# Nanobody variants against a DUF5678 domain-containing protein

The target is a DUF5678 domain-containing protein from a Candidatus Pacearchaeota archaeon.

Target sequence: MSSQNLQLSNEISEFEEDSKWFYENVSLLRKKNFIGKFVAIKNKEVIASGVDFNMVVKEVESKGRNPAYIVIEYVYPEGTIILF

Starting nanobody, numbered sequentially: AVQLQASGGGFVQPGGSLRLSCAASGFTSGIIKIGWFRQAPGKEREFVSYIKWLGGITYYEDSVKGRFTISRDNSKNTVYLQMNSLRAEDTATYYCAAKVWDPERPNYEVYWGQGTQVTVSS

Structure prediction before any mutation:
Amino acid sequence: MSSQNLQLSNEISEFEEDSKWFYENVSLLRKKNFIGKFVAIKNKEVIASGVDFNMVVKEVESKGRNPAYIVIEYVYPEGTIILF
Amino acid sequence: AVQLQASGGGFVQPGGSLRLSCAASGFTSGIIKIGWFRQAPGKEREFVSYIKWLGGITYYEDSVKGRFTISRDNSKNTVYLQMNSLRAEDTATYYCAAKVWDPERPNYEVYWGQGTQVTVSS
Repeated sequence: MSSQNLQLSNEISEFEEDSKWFYENVSLLRKKNFIGKFVAIKNKEVIASGVDFNMVVKEVESKGRNPAYIVIEYVYPEGTIILF
Repeated sequence: AVQLQASGGGFVQPGGSLRLSCAASGFTSGIIKIGWFRQAPGKEREFVSYIKWLGGITYYEDSVKGRFTISRDNSKNTVYLQMNSLRAEDTATYYCAAKVWDPERPNYEVYWGQGTQVTVSS
């Protein structure tokens, strides 16, 4: 397996772990004043946030991360029936 | 606005396969992700899978992982859900949805397609 394939496999696995973490921790994120913002998550930590999706993408890039492999999710208000 | 057309539902026996399609049109440049949800009668609509537009990474609800595959046609704004090893509990109306960001609109928007029925029964 090439080093590129191993790196992609790790990035995909980390994305899945961070997606699960986001879903399980939405209530914590609301308490941390993220309601109404996009949050970028890496290694179970918020590494960028903001109300404008494109600016969050740019902030992720400025930190040397590829946004294609970063969880970027919207933190809906409490009571939202379908989180998407 | 984004319009979504879902298709491909039908009747199948347990263990069978179906492929759903979701064709997106309109303001497609703002799509963040497209996904599938399902709703059985008397139940809440539940998440199934999505594909992230930037980079194409996929994510699945645990009960469908390994049986369902979401994919995107690079030449079209069409997303597919390949459903294999179908079970009675997969019986539901399936809806595709698009999460869209448009800086010229006041709110973040989710657009929904019409449902397509999947029935898994002997």

All structures and binding outcomes here are computed predictions, and none comes from an assay.

## Y108V

In the starting binder, Y108 of CDR3 lies against target Y74. With valine in its place, the variant comes out ahead in the prediction and becomes the best design so far. V108 contacts target F38, Y74 and Y76, and its backbone hydrogen-bonds to Y76. The smaller side chain probably seats better among these rings, although contacts also shift elsewhere, including a new salt bridge from binder K99 to target E73.

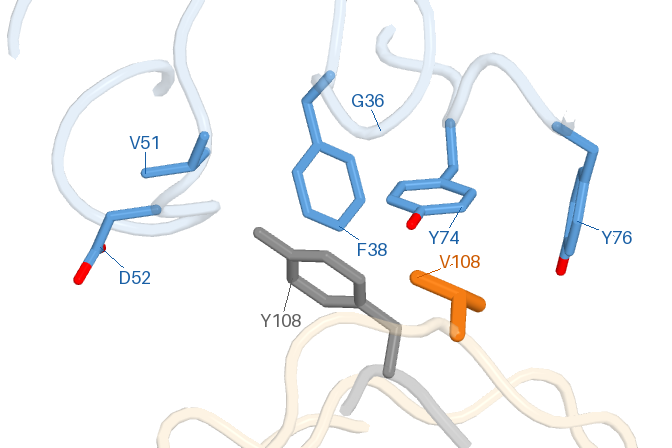
Y108V near target F38, Y74 and Y76, with the old side chain gray, the new one orange and target residues blue. Each close-up shows one of several predicted models, with close polar atoms joined by dashes; only those that persist from model to model count as bonds in the text.

## N107Y

Binder N107, which only grazes target Y74, becomes tyrosine. The variant ranks about level with the best design so far, so N107 stays. The new ring rests against Y74, but binder P106 loses its backbone hydrogen bond to that residue, and the effects may cancel.

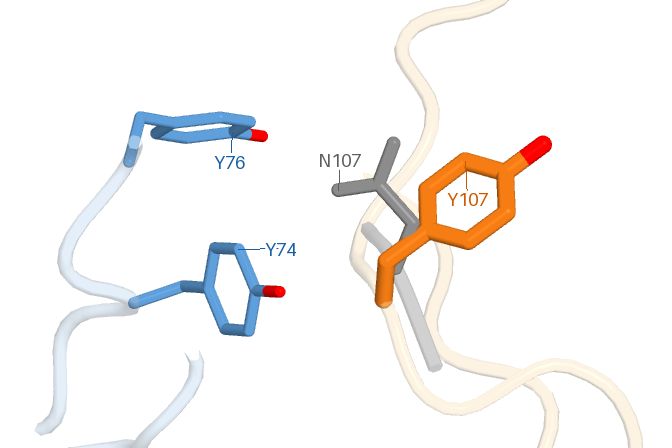
N107Y beside target Y74 and Y76.

## I57G

This change removes the side chain of CDR2 residue I57, which contacts target F15 and Y69. It is expected to hurt and is not kept. Glycine only brushes target F15 and A68, and binder K52 loses its hydrogen bond to A68. Reduced hydrophobic contact is the likely cost.

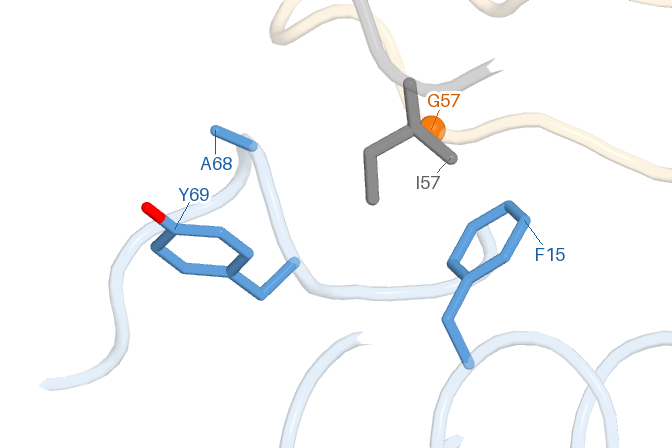
I57G with target F15, A68 and Y69.

## K52I

K52 in CDR2 lies along target F15 and hydrogen-bonds to the backbone of P67, A68 and I70. Isoleucine here makes a poorer predicted binder, and lysine is retained. I52 still touches F15 but has no side-chain donor, which suggests that the lost hydrogen bonds matter.

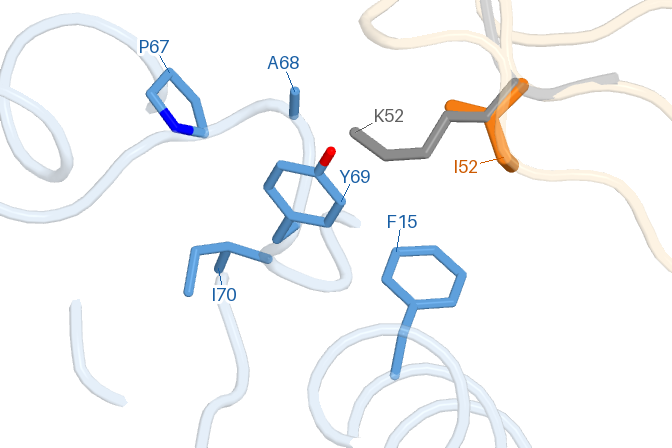
K52I among target F15, P67, A68 and I70.

## G55L

Leucine replaces G55, a CDR2 residue in marginal contact with target A68. The variant ranks far lower than the best design so far and is dropped. It cannot be placed reliably on the target, so contacts offer no explanation. The loop may need glycine's small size or backbone freedom.

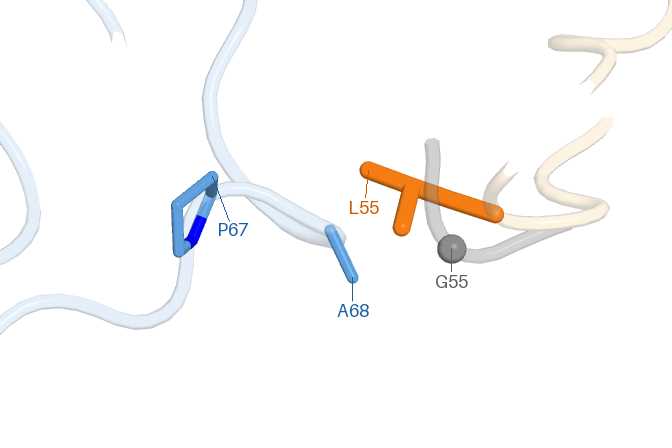
G55L near target P67 and A68.

## I32L

In CDR1, I32 touches target F38. A change to leucine is expected to enhance affinity and is carried forward with V108. L32 reaches both F38 and target F53, restoring a contact lost with Y108V. Its branch point, farther from the backbone, probably suits this aromatic pair better.

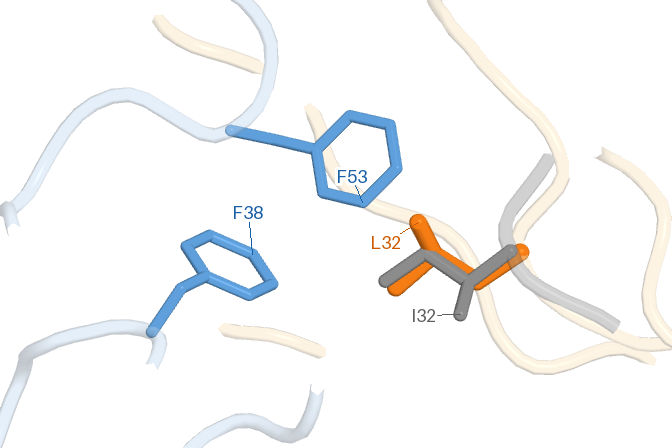
I32L beside target F38 and F53.

## P106N

CDR3 residue P106, whose backbone hydrogen-bonds to target Y74, becomes asparagine. This variant ranks higher and takes over as the best design so far. N106 keeps the bond and adds contact with target V51, while binder L54 now meets target F53. Removing the proline ring may let the binder settle more closely.

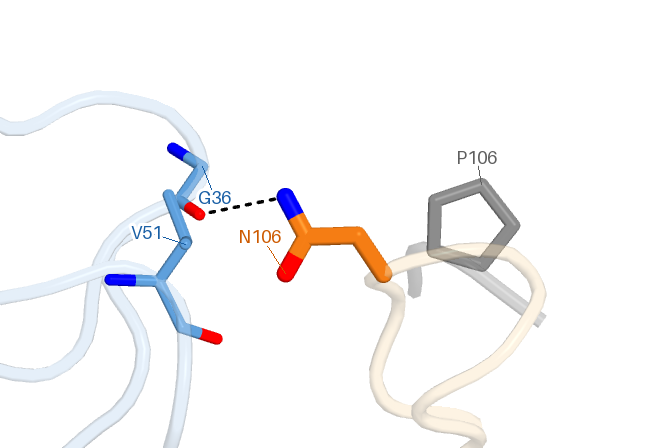
P106N with target G36 and V51.

## G35S

Serine replaces G35 of CDR1, which scarcely reaches target F84. The result comes out behind in the prediction, so glycine stays. S35 hydrogen-bonds to the F84 backbone, and binder Y50 and W101 gain contacts. However, binder L54 loses its packing with target F53, as does binder K99 with target Y76, and these losses may outweigh the gains.

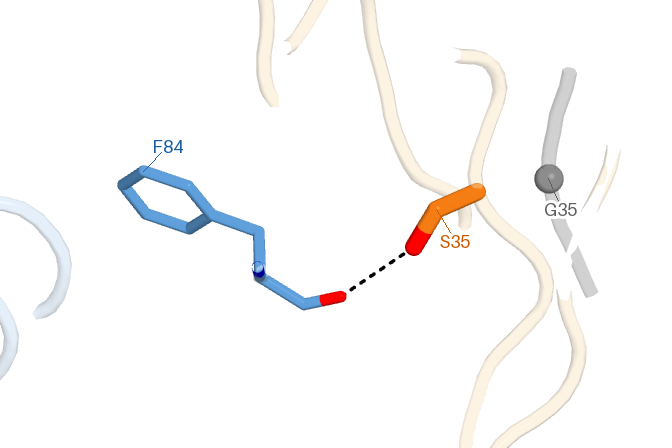
G35S next to target F84.

## I57G alongside L32 and N106

In the best design so far, binder I57 touches target I12 as well as F15 and Y69. Glycine is expected to reduce affinity in this setting too, and is set aside. G57 has no lasting contact with the target, and a new hydrogen bond from binder Y50 to target S19 apparently cannot compensate.

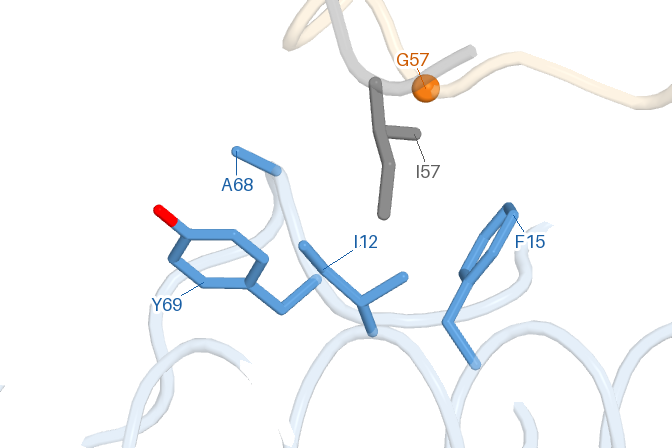
I57G with target I12, F15 and Y69.

## E109I

E109 in CDR3 makes only glancing contact with target Y76. Changing it to isoleucine leaves the prediction essentially unchanged, and glutamate remains. I109 is just as marginal, so its hydrophobic surface probably finds little to cover.

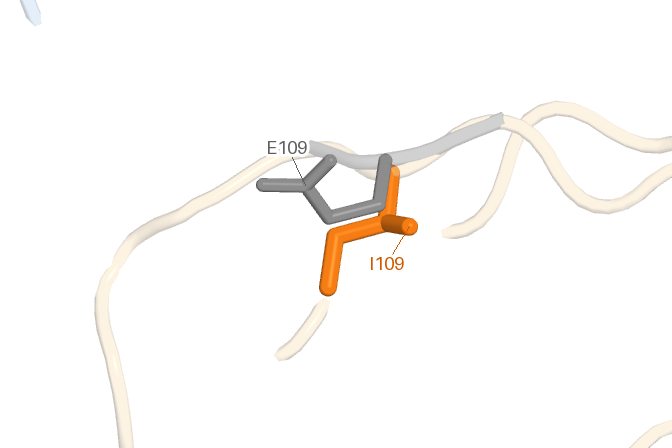
E109I, with no target residue near enough to draw.

## V108A

Alanine shortens binder V108, which sits among target F38, Y74 and Y76. The variant is a poorer predicted binder and is not adopted. A108 keeps the backbone hydrogen bond to Y76 but no longer packs against that residue, and binder N106 loses its bond to Y74. Since tyrosine also ranks below valine, the site appears to prefer an intermediate size.

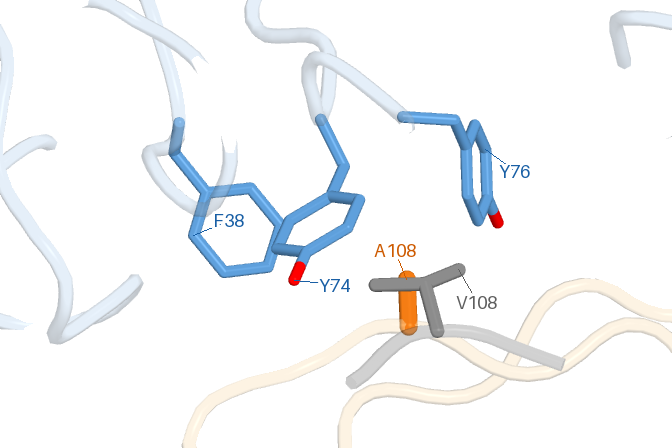
V108A among target F38, Y74 and Y76.

## I57L

Binder I57, in contact with target I12, F15 and Y69, becomes leucine. Predicted binding is about the same, and the best design so far stands. L57 gives up I12 but still covers F15 and Y69, suggesting that the rings are the more important partners.

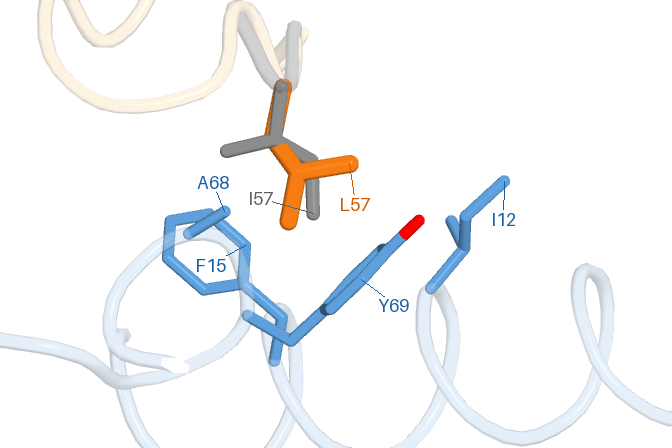
I57L near target I12, F15 and Y69.

## E109P

Proline replaces binder E109, at the fringe of target Y76. The change is expected neither to help nor to hurt, and is not carried forward. P109 makes no consistent target contact, which fits a side chain that contributes little at this position.

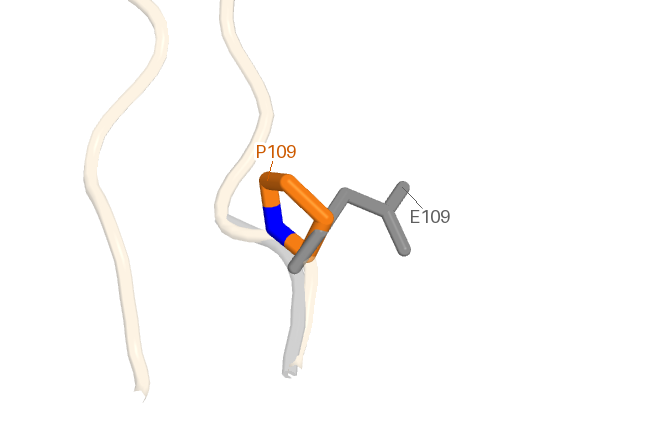
E109P, with no target residue in drawing range.

## K52R

Arginine takes the place of binder K52, which contacts target F15 and bonds to the backbone of P67, A68 and I70. The two designs rank about equally, so lysine stays. R52 preserves these interactions, although binder L54 loses some contacts and binder K99 loses its salt bridge. Together with K52I, this points to a need for a long, positively charged hydrogen-bond donor.

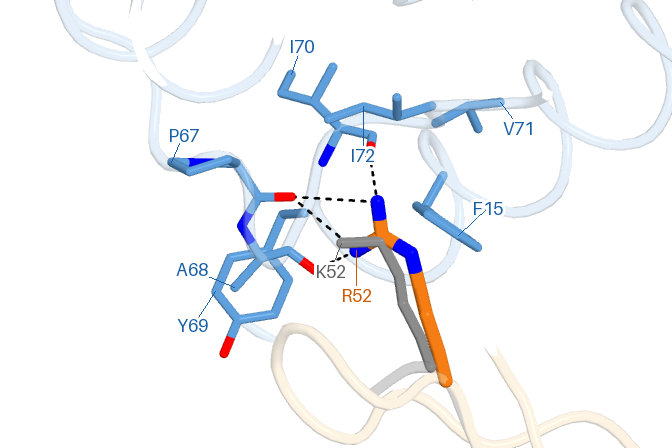
K52R with target F15, P67, A68 and I70.

## K33Y

CDR1 residue K33 forms a salt bridge with target E73, hydrogen-bonds to Y23 and touches F84. With tyrosine here, the variant falls far behind in the prediction and is discarded. Y33 still touches F84 and hydrogen-bonds to E73, but the salt bridge and the Y23 bond are gone, along with some packing elsewhere. A bulky neutral ring seems a poor substitute for the charge opposite E73.

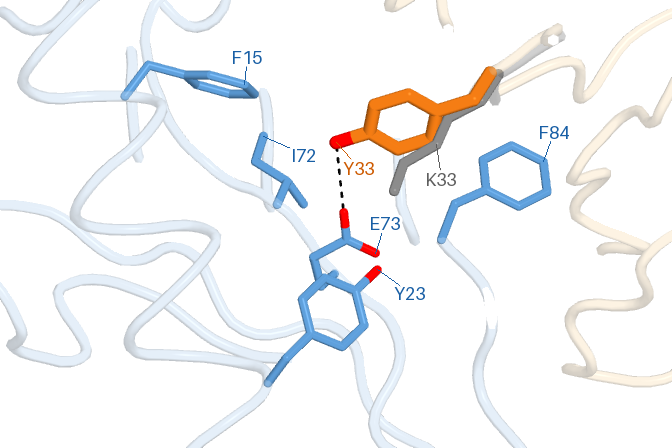
K33Y among target Y23, E73 and F84.

## L54E

Glutamate replaces L54 of CDR2, which rests against target F53, V57 and P67. This is expected to reduce affinity, and leucine is kept. E54 retains only the P67 contact, probably because a carboxylate is ill suited to this nonpolar patch.

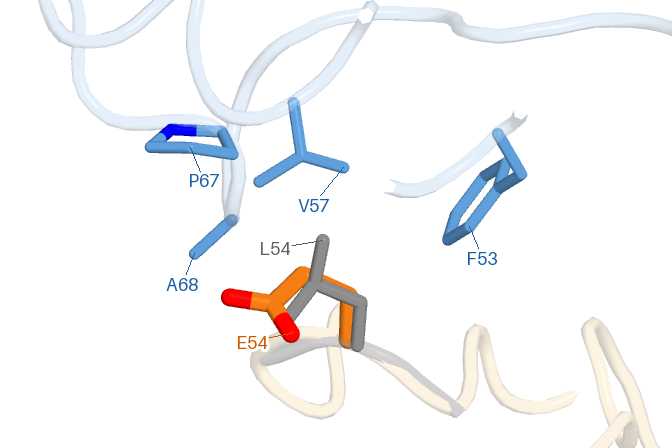
L54E beside target F53, V57 and P67.

## I57V

Valine trims binder I57 where it meets target I12, F15 and Y69. The ranking hardly moves, and isoleucine remains. Like leucine, V57 loses I12 but keeps F15 and Y69, so any of these branched side chains appears sufficient.

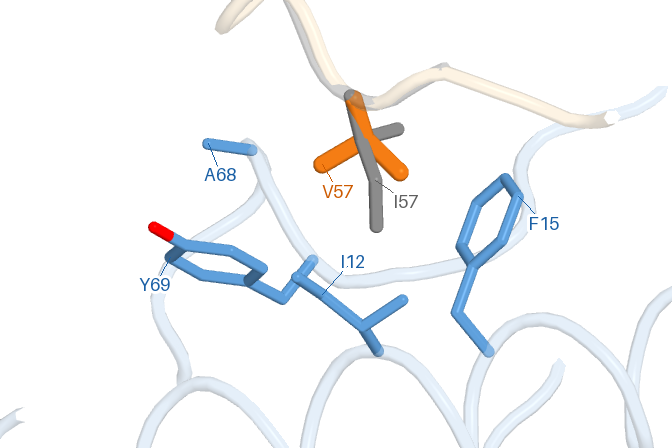
I57V with target I12, F15 and Y69.

## The final design and what the target favors

The best design overall combines Y108V, I32L and P106N. It ranks far higher than the start, and its interface is predicted with confidence.

Final sequence: AVQLQASGGGFVQPGGSLRLSCAASGFTSGILKIGWFRQAPGKEREFVSYIKWLGGITYYEDSVKGRFTISRDNSKNTVYLQMNSLRAEDTATYYCAAKVWDPERNNVEVYWGQGTQVTVSS

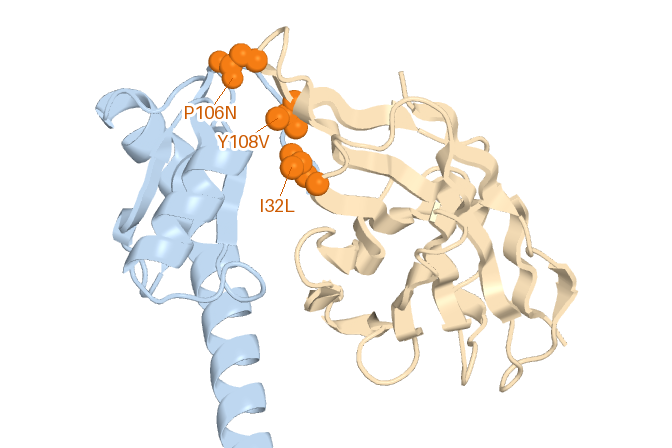
The final complex, with the target pale blue, the binder pale orange and the side chains from I32L, P106N and Y108V as orange spheres.

The predictions favor aliphatic side chains fitted to the target's aromatic surface. At binder position 108, valine suits target F38, Y74 and Y76 better than tyrosine or alanine does. Leucine at 32 spans target F38 and F53, leucine at 54 covers F53, V57 and P67, and isoleucine, leucine or valine at 57 covers F15 and Y69.

Among the binder's polar residues, they favor lysine at 33 opposite target E73, lysine or arginine at 52 for the backbone of target P67, A68 and I70, and asparagine over proline at 106. Binder W101 also contacts target F38 and F53, and binder F37, F47, Y50, K99 and V110 gather around the target's terminal F84, though no variant tests these positions.

The changes tried at binder positions 107 and 109 make little predicted difference. The predictions disfavor serine at 35, isoleucine at 52, glutamate at 54 and glycine at 57, and most strongly tyrosine at 33 and leucine at 55.